Researcher: The binder covers a surface of strands and adjoining loops, where aromatic side chains lie among acidic ones and lysines. The target is a DUF861 domain-containing protein from a Methylococcales bacterium.

Target sequence: MSKITIEHNPSEERLNELGVSSWEIWEKEISKFPIDFDETECAYVLDGEILVTPKGEEPVRIVAGDLVSFHAGLDSQWEVVKPLRKHYSYAFPNGI

Starting binder sequence: PPPPPPPLPERIRILRRRLRRREAYRERRRARAEAEGIDPDAYSQREREYAMLERELERLLALA

In silico complex, binder last:
């Protein structure tokens, strides 16, 4: 079972229903780091590109327009390949 | 329309519980960073979320 769920290019209506425009924004420069998730994070990528590699699994590529759930229990290596700007929220404990 | 927010004492209790969970996670992350030689602040988003929760708790306590 994947700990990362991606919805590519969701409709504006769906983003409005989720309230994405009101979520906080985070930016990150090109870098590499590990991160584990003790609670589910939902994110909408506004700009950039990351590779997220769950421990023991293949890398997952995430780009602008992706609506992503990083589910609780994910332990991963991140590589920010292009400078990242994303919305994020912890209001959806079971993901989107 | 969205439901009204919970009463002030419940809002304070909810925030205190969230902050305790964040503190426990922060301690574990710090220990991992020291053990593995990694930057504990690489995913600085988590510290921003914690800071926001602290500010909100301070605001609610000022109302109590």
């Amino acid at each position: 079972m994947s700990k990362i769920t991606i919805e590519h290019n969701p409709s504006e209506e769906r983003l409005n229903e989720l309230g994405v425009s009101s979520w906080e924004i985070w930016e990150k420069e090109i870098s590499k780091f590990p991160i584990d998730f003790d609670e589910t994070e939902c994110a909408y990528v506004l700009d950039g590109e990351i590779l997220v590699t769950p421990k023991g699994e293949e890398p997952v590529r995430i780009v602008a327009g992706d609506l992503v759930s990083f589910h609780a229990g994910l332990d991963s290596q991140w590589e920010v390949v292009k400078p990242l700007r994303k919305h994020y929220s912890y209001a959806f404990p079971n993901g989107i | 329309p969205p439901p009204p927010p919970p009463p002030l004492p419940e809002r304070i209790r909810i925030l205190r519980r969230r902050l305790r969970r964040r503190e426990a996670y922060r301690e574990r992350r710090r220990a991992r960073a020291e053990a593995e030689g990694i930057d504990p602040d690489a995913y600085s988003q988590r510290e921003r979320e914690y800071a926001m929760l602290e500010r909100e708790l301070e605001r609610l306590l000022a109302l109590a």

How does this 64-residue minibinder sit there?

Modeller: All structures and binding effects here are computed, with no experimental measurements behind them. The binder's first helix offers arginines and Tyr25 to the target's acidic stretch around Asp36, Asp38 and Glu39. After a short loop, the second helix meets the target's Trp26, Phe33, Tyr88 and Tyr90. Each variant is compared with the parent sequence, meaning the best design so far.

Researcher: What happens to binding when the binder carries Arg17Ala?

Modeller: It is predicted to stay level, so the parent sequence stands. Neither arginine nor alanine makes steady contact with the target from this spot in the first helix, which suggests the charge is dispensable.

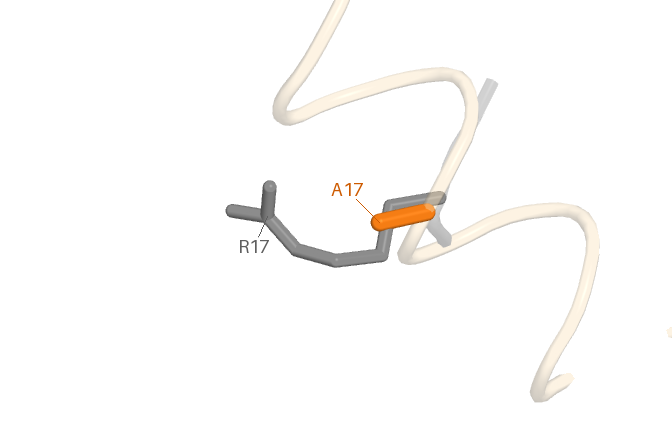
The binder's Arg17Ala site has no target residue near enough to draw; close-ups show old side chains in gray, new ones in orange and target residues in blue. In every panel, a dashed line is a polar contact in that particular model; only those that persist from model to model count as bonds in the text.

Researcher: Is binding preserved, improved or reduced following Pro6Leu?

Modeller: Preserved, by prediction. Position 6 lies in the proline-rich opening loop, and neither residue engages the target. The binder's Tyr43 picks up a contact with the target's Glu41, to no evident benefit, and the replacement is not kept.

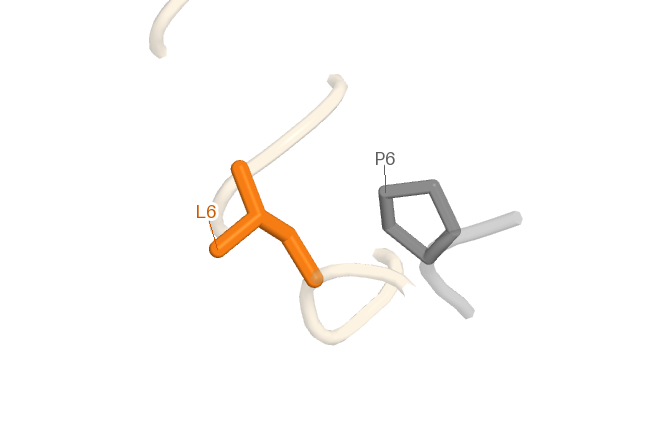
Pro6Leu is shown with no target residue close enough to appear.

Researcher: Would the Leu61Glu variant lose grip on the target?

Modeller: No, its modelled grip stays about the same. Near the end of the second helix, both the hydrophobic and the acidic side chain stay clear of the target. The same Tyr43 contact appears, and the parent sequence is unchanged.

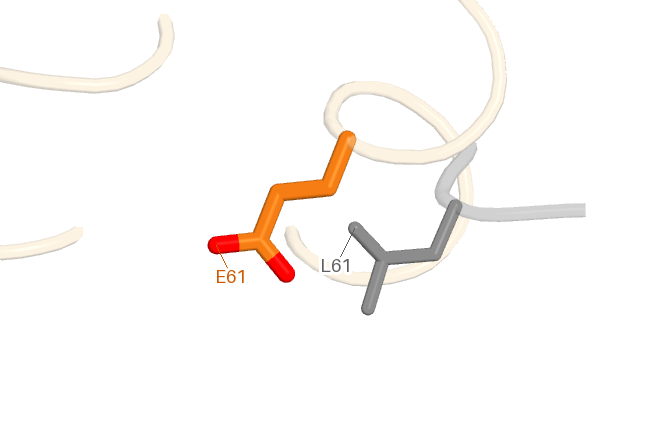
Leu61Glu is shown without target residues, as none lies nearby.

Researcher: What is the binding consequence of Arg29Asn with Glu54Leu?

Modeller: Improvement, as predicted, and both replacements enter the parent sequence. Arg29, in the first helix, has no steady contact, and asparagine only grazes the target's Asp36. Position 54, in the second helix, is out of contact either way.

Other contacts rearrange. The binder's Asp41 gains a salt bridge to the target's Lys28, while Arg32 packs against the target's Pro34 and Tyr43 hydrogen-bonds to that proline's backbone. The binder's Ala42 gives up its backbone hydrogen bond to Lys28, and Tyr43 leaves the target's Trp26 and Phe33. The binder may be seated better, but neither replacement can be credited alone.

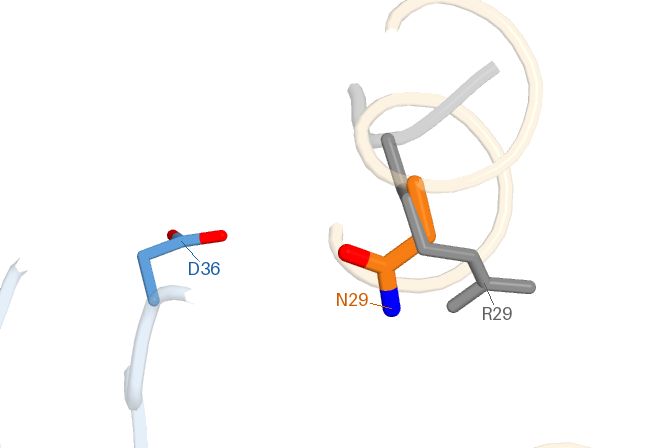
Arg29Asn is shown beside the target's Asp36.

Researcher: Is the interaction likely to be reinforced by Ala42Leu with Ser44His?

Modeller: No, it is predicted to be severely undermined, and the pair is dropped. Early in the binder's second helix, Ala42 rests against the target's Phe33 and Ser44 hydrogen-bonds to its Trp26. With the larger residues, the binder has no reliable placement. Space beside those rings is probably tight, though either replacement could be responsible.

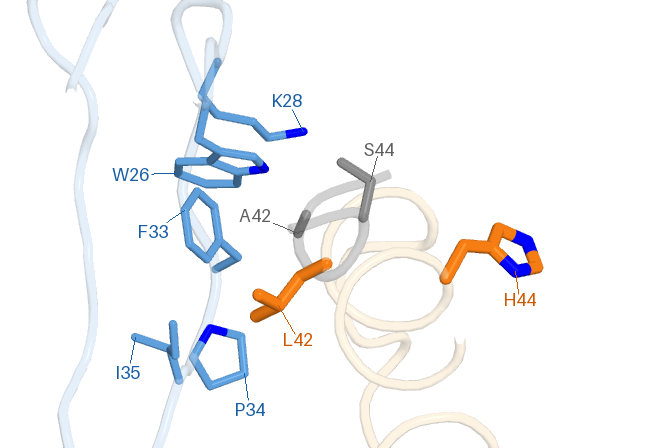
Ala42Leu and Ser44His are shown with the target's Trp26, Lys28, Phe33, Pro34 and Ile35.

Researcher: Where does the Arg46Ile variant stand relative to the parent sequence?

Modeller: Ahead in predicted binding, so it becomes the parent sequence. Arg46, in the second helix, lies against the target's Ile35 and Phe37 and hydrogen-bonds to its Tyr90. Isoleucine merely brushes Ile35, while the binder's Arg22 gains packing against the target's Asp38 and Glu39. A compact hydrophobic residue may let the helices settle more comfortably, but the direct contacts do not explain the gain.

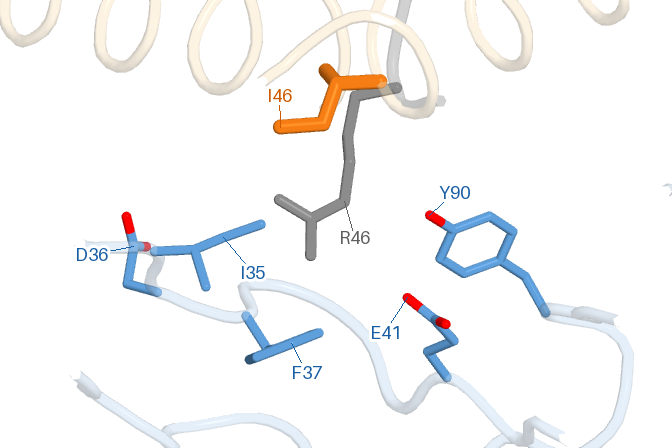
Arg46Ile is shown among the target's Ile35, Asp36, Phe37, Glu41 and Tyr90.

Researcher: What happens to binding with Tyr43Ala?

Modeller: It is predicted to deteriorate sharply, so tyrosine stays. From the second helix, Tyr43 hydrogen-bonds to the backbone of the target's Pro34 and packs against its Ile35. Alanine offers neither ring nor hydroxyl, and the binder's position becomes uncertain. This tyrosine appears to anchor it to the target strand.

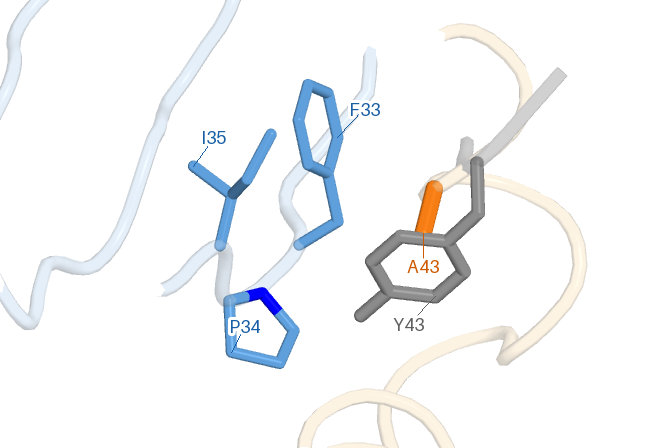
Tyr43Ala is shown with the target's Phe33, Pro34 and Ile35.

Researcher: Is binding preserved, improved or reduced following Asp41Trp?

Modeller: Greatly reduced in the prediction, and aspartate is retained. Near the start of the second helix, Asp41 forms a salt bridge with the target's Lys28, despite lying close to the like-charged Glu29. With tryptophan, no dependable binding arrangement emerges. Lost charge pairing, added bulk or both could be the cause.

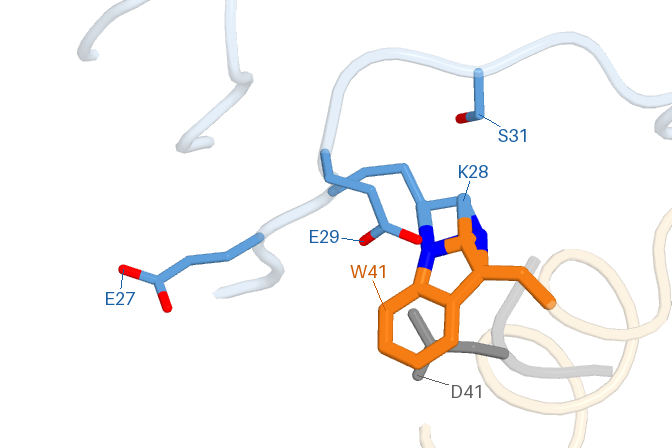
Asp41Trp is shown near the target's Glu27, Lys28, Glu29 and Ser31.

Researcher: Would the Tyr25Phe variant lose grip?

Modeller: Yes, its predicted grip loosens, so it is set aside. Phenylalanine still packs from the first helix against the target's Asp36 and Asp38, but cannot make tyrosine's hydrogen bond to the Asp36 backbone. The binder's Arg22 also loses its packing on Asp38. Since the two side chains differ only by a hydroxyl, that hydrogen bond probably matters.

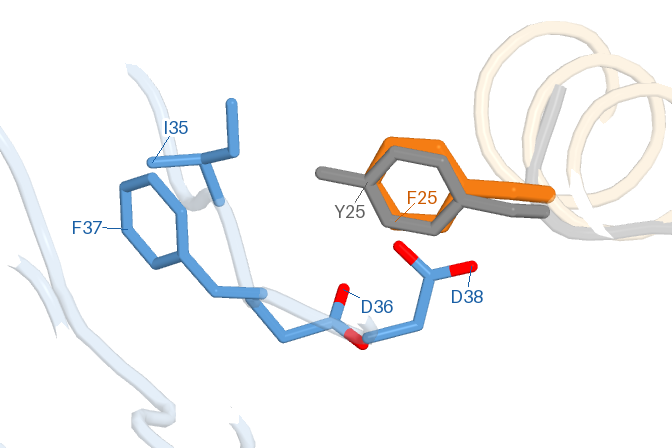
Tyr25Phe is shown along the target's Ile35, Asp36, Phe37 and Asp38.

Researcher: What is the consequence of Arg18Lys with Glu49Gln?

Modeller: None is predicted, and neither is adopted. Lysine in the first helix keeps arginine's salt bridge to the target's Glu39, and glutamine in the second packs on the target's Tyr90 as glutamate does. Arg22 again loses its packing on Asp38, so that loss alone seems to cost little.

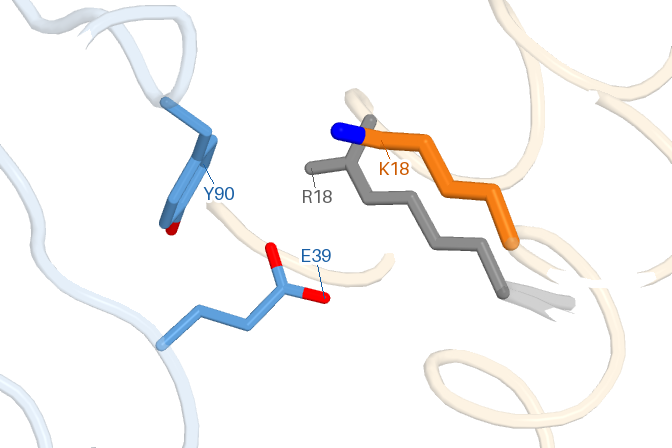
Arg18Lys is shown with the target's Glu39 and Tyr90.

Researcher: Is the interaction likely to be reinforced by Tyr25Arg with Glu36His?

Modeller: No, it is predicted to be undermined, and the parent sequence holds. Arg25 keeps the hydrogen bond to the target's Asp36 backbone, packs on Phe37 and forms a salt bridge with Asp38, but loses the ring's packing on both aspartates. Later in the first helix, the binder's Glu36 just reaches the target's Pro34, whereas histidine has no steady contact. Position 25 may need a ring as well as a hydrogen-bond donor, although the histidine could contribute to the decline.

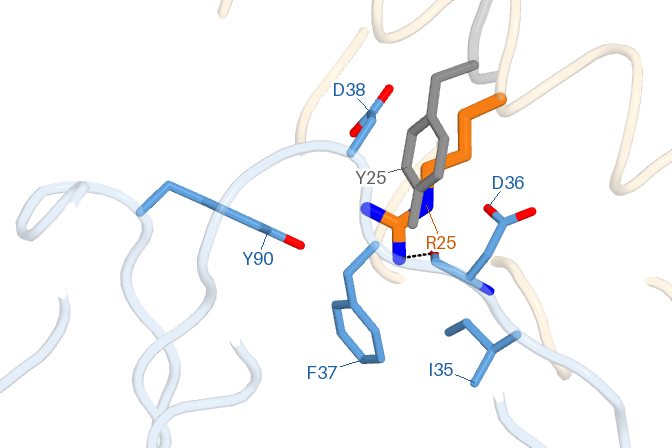
Tyr25Arg is shown with the target's Ile35, Asp36, Phe37, Asp38 and Tyr90.

Researcher: Where does the Arg18Gln variant stand?

Modeller: Level with the parent sequence in predicted binding, so arginine remains. Glutamine gives up the salt bridge to the target's Glu39 and makes no steady contact instead. That bridge looks expendable, perhaps because the binder's Arg21 also pairs with Glu39.

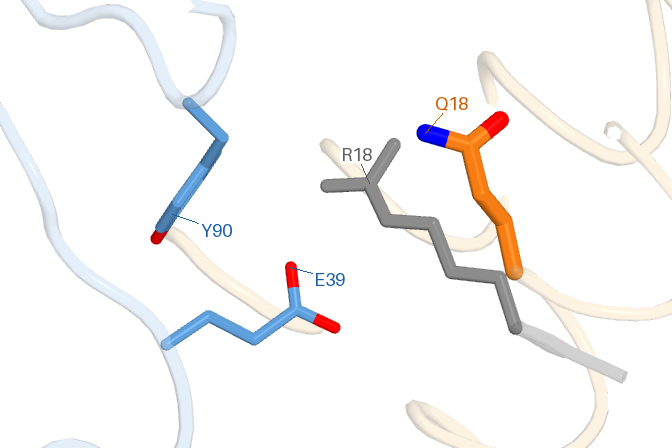
Arg18Gln is shown near the target's Glu39 and Tyr90.

Researcher: What happens to binding with Arg21Gln?

Modeller: The prediction is a steep deterioration, so this is not carried forward. One helical turn beyond position 18, Arg21 both packs against the target's Glu39 and forms a salt bridge with it. The shorter, neutral glutamine does neither and only skims Asp38. Arg21 thus appears to be the more important partner for Glu39: the same replacement can have very different effects at neighbouring positions.

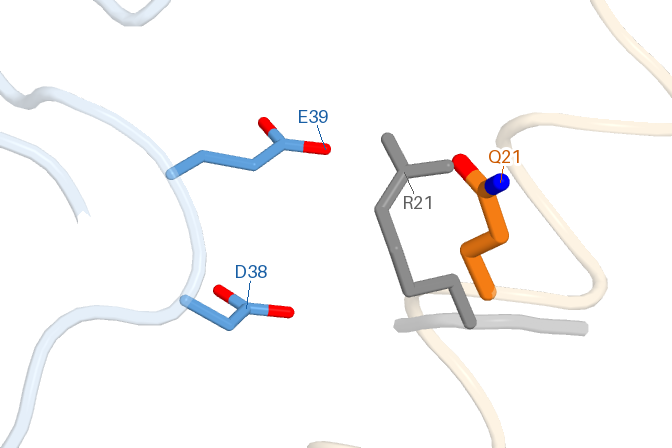
Arg21Gln is shown beside the target's Asp38 and Glu39.

Researcher: Is binding preserved, improved or reduced following Met52Ala?

Modeller: It is computed to be preserved, and the parent sequence stays. Met52, in the second helix, leans on the target's Glu24, which alanine does not reach. A hydrophobic side chain against an acidic one at the rim of the interface probably contributes little.

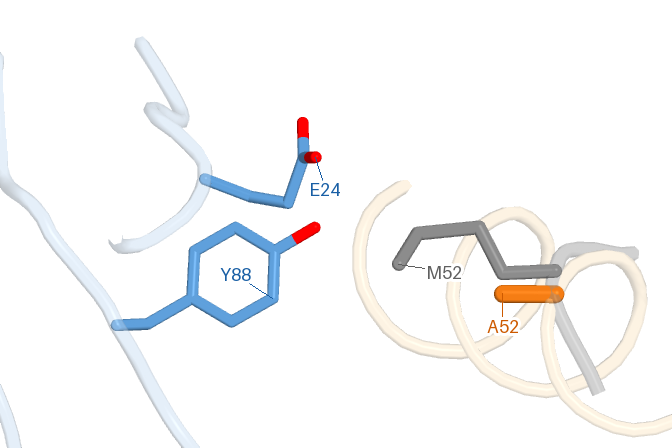
Met52Ala is shown with the target's Glu24 and Tyr88.

Researcher: Would Glu49Gln on its own loosen the grip?

Modeller: No, the predicted grip is much the same, so it is not kept. Glutamine maintains the packing on the target's Tyr90. The binder's Arg18 gains a hydrogen bond to the Tyr90 backbone, while Arg22 loses its packing on Asp38. Simply removing the negative charge at position 49 seems to achieve little.

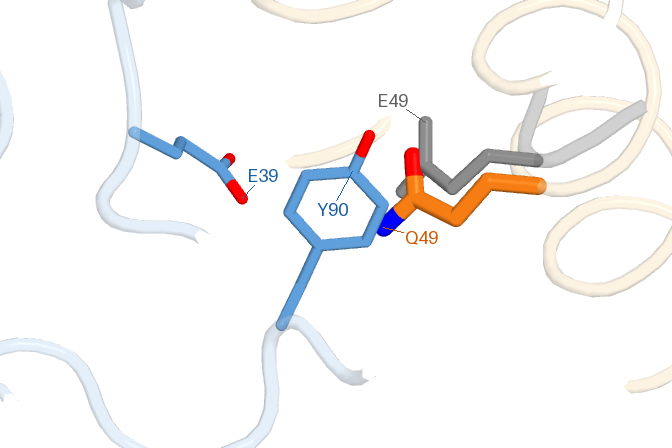
Glu49Gln is shown with the target's Glu39 and Tyr90.

Researcher: What is the consequence of Glu49His?

Modeller: Improvement, by prediction, and histidine joins the parent sequence. It too packs on the target's Tyr90. The binder's Arg22 now packs there as well, and Arg18 hydrogen-bonds to the Tyr90 backbone, while Met52 leaves the target's Glu24. Glutamine also removes the charge and allows that hydrogen bond, so the advantage more plausibly comes from how histidine's flat ring, together with Arg22, fits against the tyrosine.

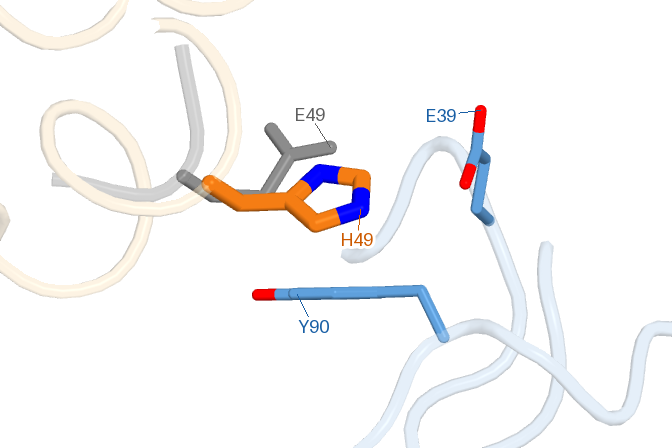
Glu49His is shown with the target's Glu39 and Tyr90.

Researcher: Is the interaction likely to be reinforced by Arg32Asn with Asp41Tyr?

Modeller: No, it is expected to be heavily undermined, and both are discarded. In the first helix, Arg32 packs on the target's Pro34, which asparagine hardly reaches. Tyr41 lies against the target's Trp26 and Lys28 but forfeits the salt bridge. The binder's His49 gains a hydrogen bond to the target's Glu39, while Arg18 and Arg22 lose their contacts with Tyr90. As with tryptophan, an aromatic residue seems a poor substitute for Asp41, though the asparagine may share the blame.

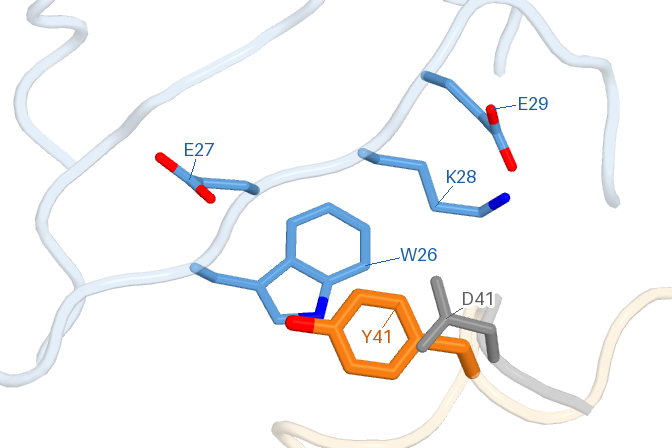
Asp41Tyr is shown with the target's Trp26, Glu27, Lys28 and Glu29.

Researcher: Where does the Ala35Glu variant stand?

Modeller: Level in modelled binding, leaving the parent sequence as it is. Neither side chain holds a contact from this late position in the first helix. The added charge is probably too far from the target's acidic residues to matter.

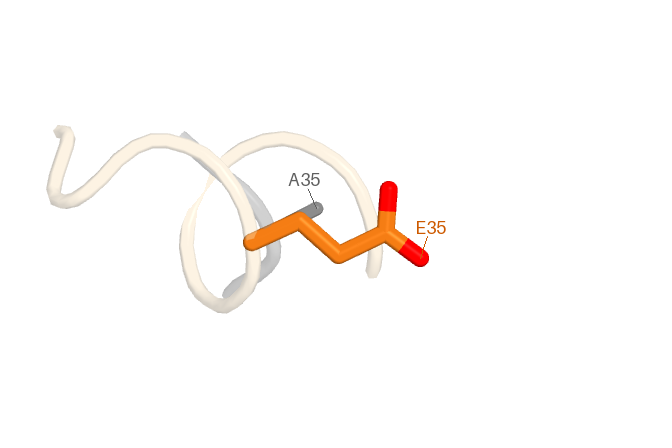
Ala35Glu is shown with no target residue within drawing range.

Researcher: What happens to binding with Arg18Glu and Ile38Pro together?

Modeller: It is predicted to deteriorate greatly, and the pair is rejected. Glu18 loses arginine's salt bridge and its hydrogen bond to the target's Tyr90 backbone, and puts a negative charge beside the target's Glu39. In the binder's connecting loop, proline loses Ile38's packing on the target's Pro34. The target's Lys28 switches from the binder's Asp41 to its Asp39, and new contacts from Tyr25 to the target's Phe37 and from Arg32 to its Asp75 do not compensate. Since glutamine is tolerated at position 18, charge repulsion, a disturbed loop or both are likelier causes than the lost bridge to Glu39.

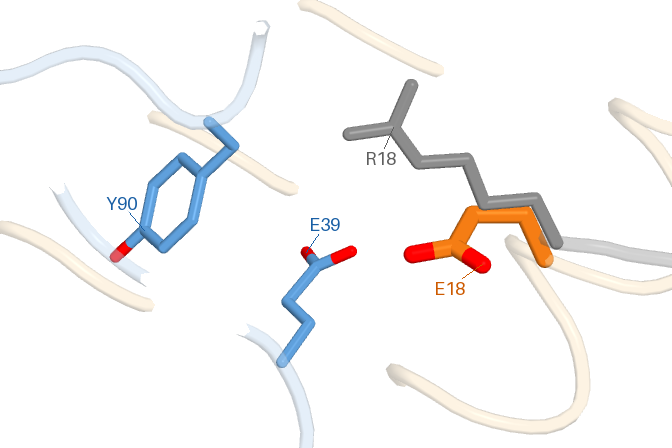
Arg18Glu is shown near the target's Glu39 and Tyr90.

Researcher: Which design comes out best overall?

Modeller: The one carrying Arg29Asn, Arg46Ile, Glu49His and Glu54Leu. It is predicted to bind far better than the starting design, and its interface is modelled with confidence.

Final binder sequence: PPPPPPPLPERIRILRRRLRRREAYRERNRARAEAEGIDPDAYSQIERHYAMLLRELERLLALA

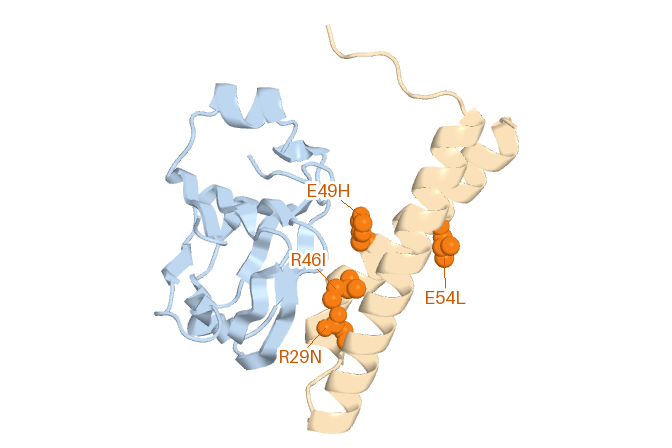
The whole final complex shows the target in pale blue and the binder in pale orange, with side chains that differ from the start as orange spheres.

Researcher: What does this target want from a binder?

Modeller: The predictions favor positive charge facing the target's acidic stretch, notably Arg21 at Glu39, accompanied by the binder's Arg18, Arg22 and Arg28. They favor tyrosines at binder positions 25 and 43, each combining ring packing with a hydrogen bond to the target's backbone. They also favor a small acidic residue at 41 opposite the target's Lys28, isoleucine over arginine at 46, and histidine at 49 against the target's Tyr90. The binder's Gln45 hydrogen-bonds to the target's Glu41, Lys86 and Tyr90, but no variant tests its importance.

Binder positions 6, 17, 35, 52 and 61 tolerate the replacements tried. The predictions argue against trimming either tyrosine, neutralizing Arg21 or placing a bulky aromatic at 41. On the less certain evidence of paired replacements, they also discourage enlarging Ala42 and Ser44, putting an acid at 18, and giving up the packing of Arg32 and Ile38 against the target's Pro34.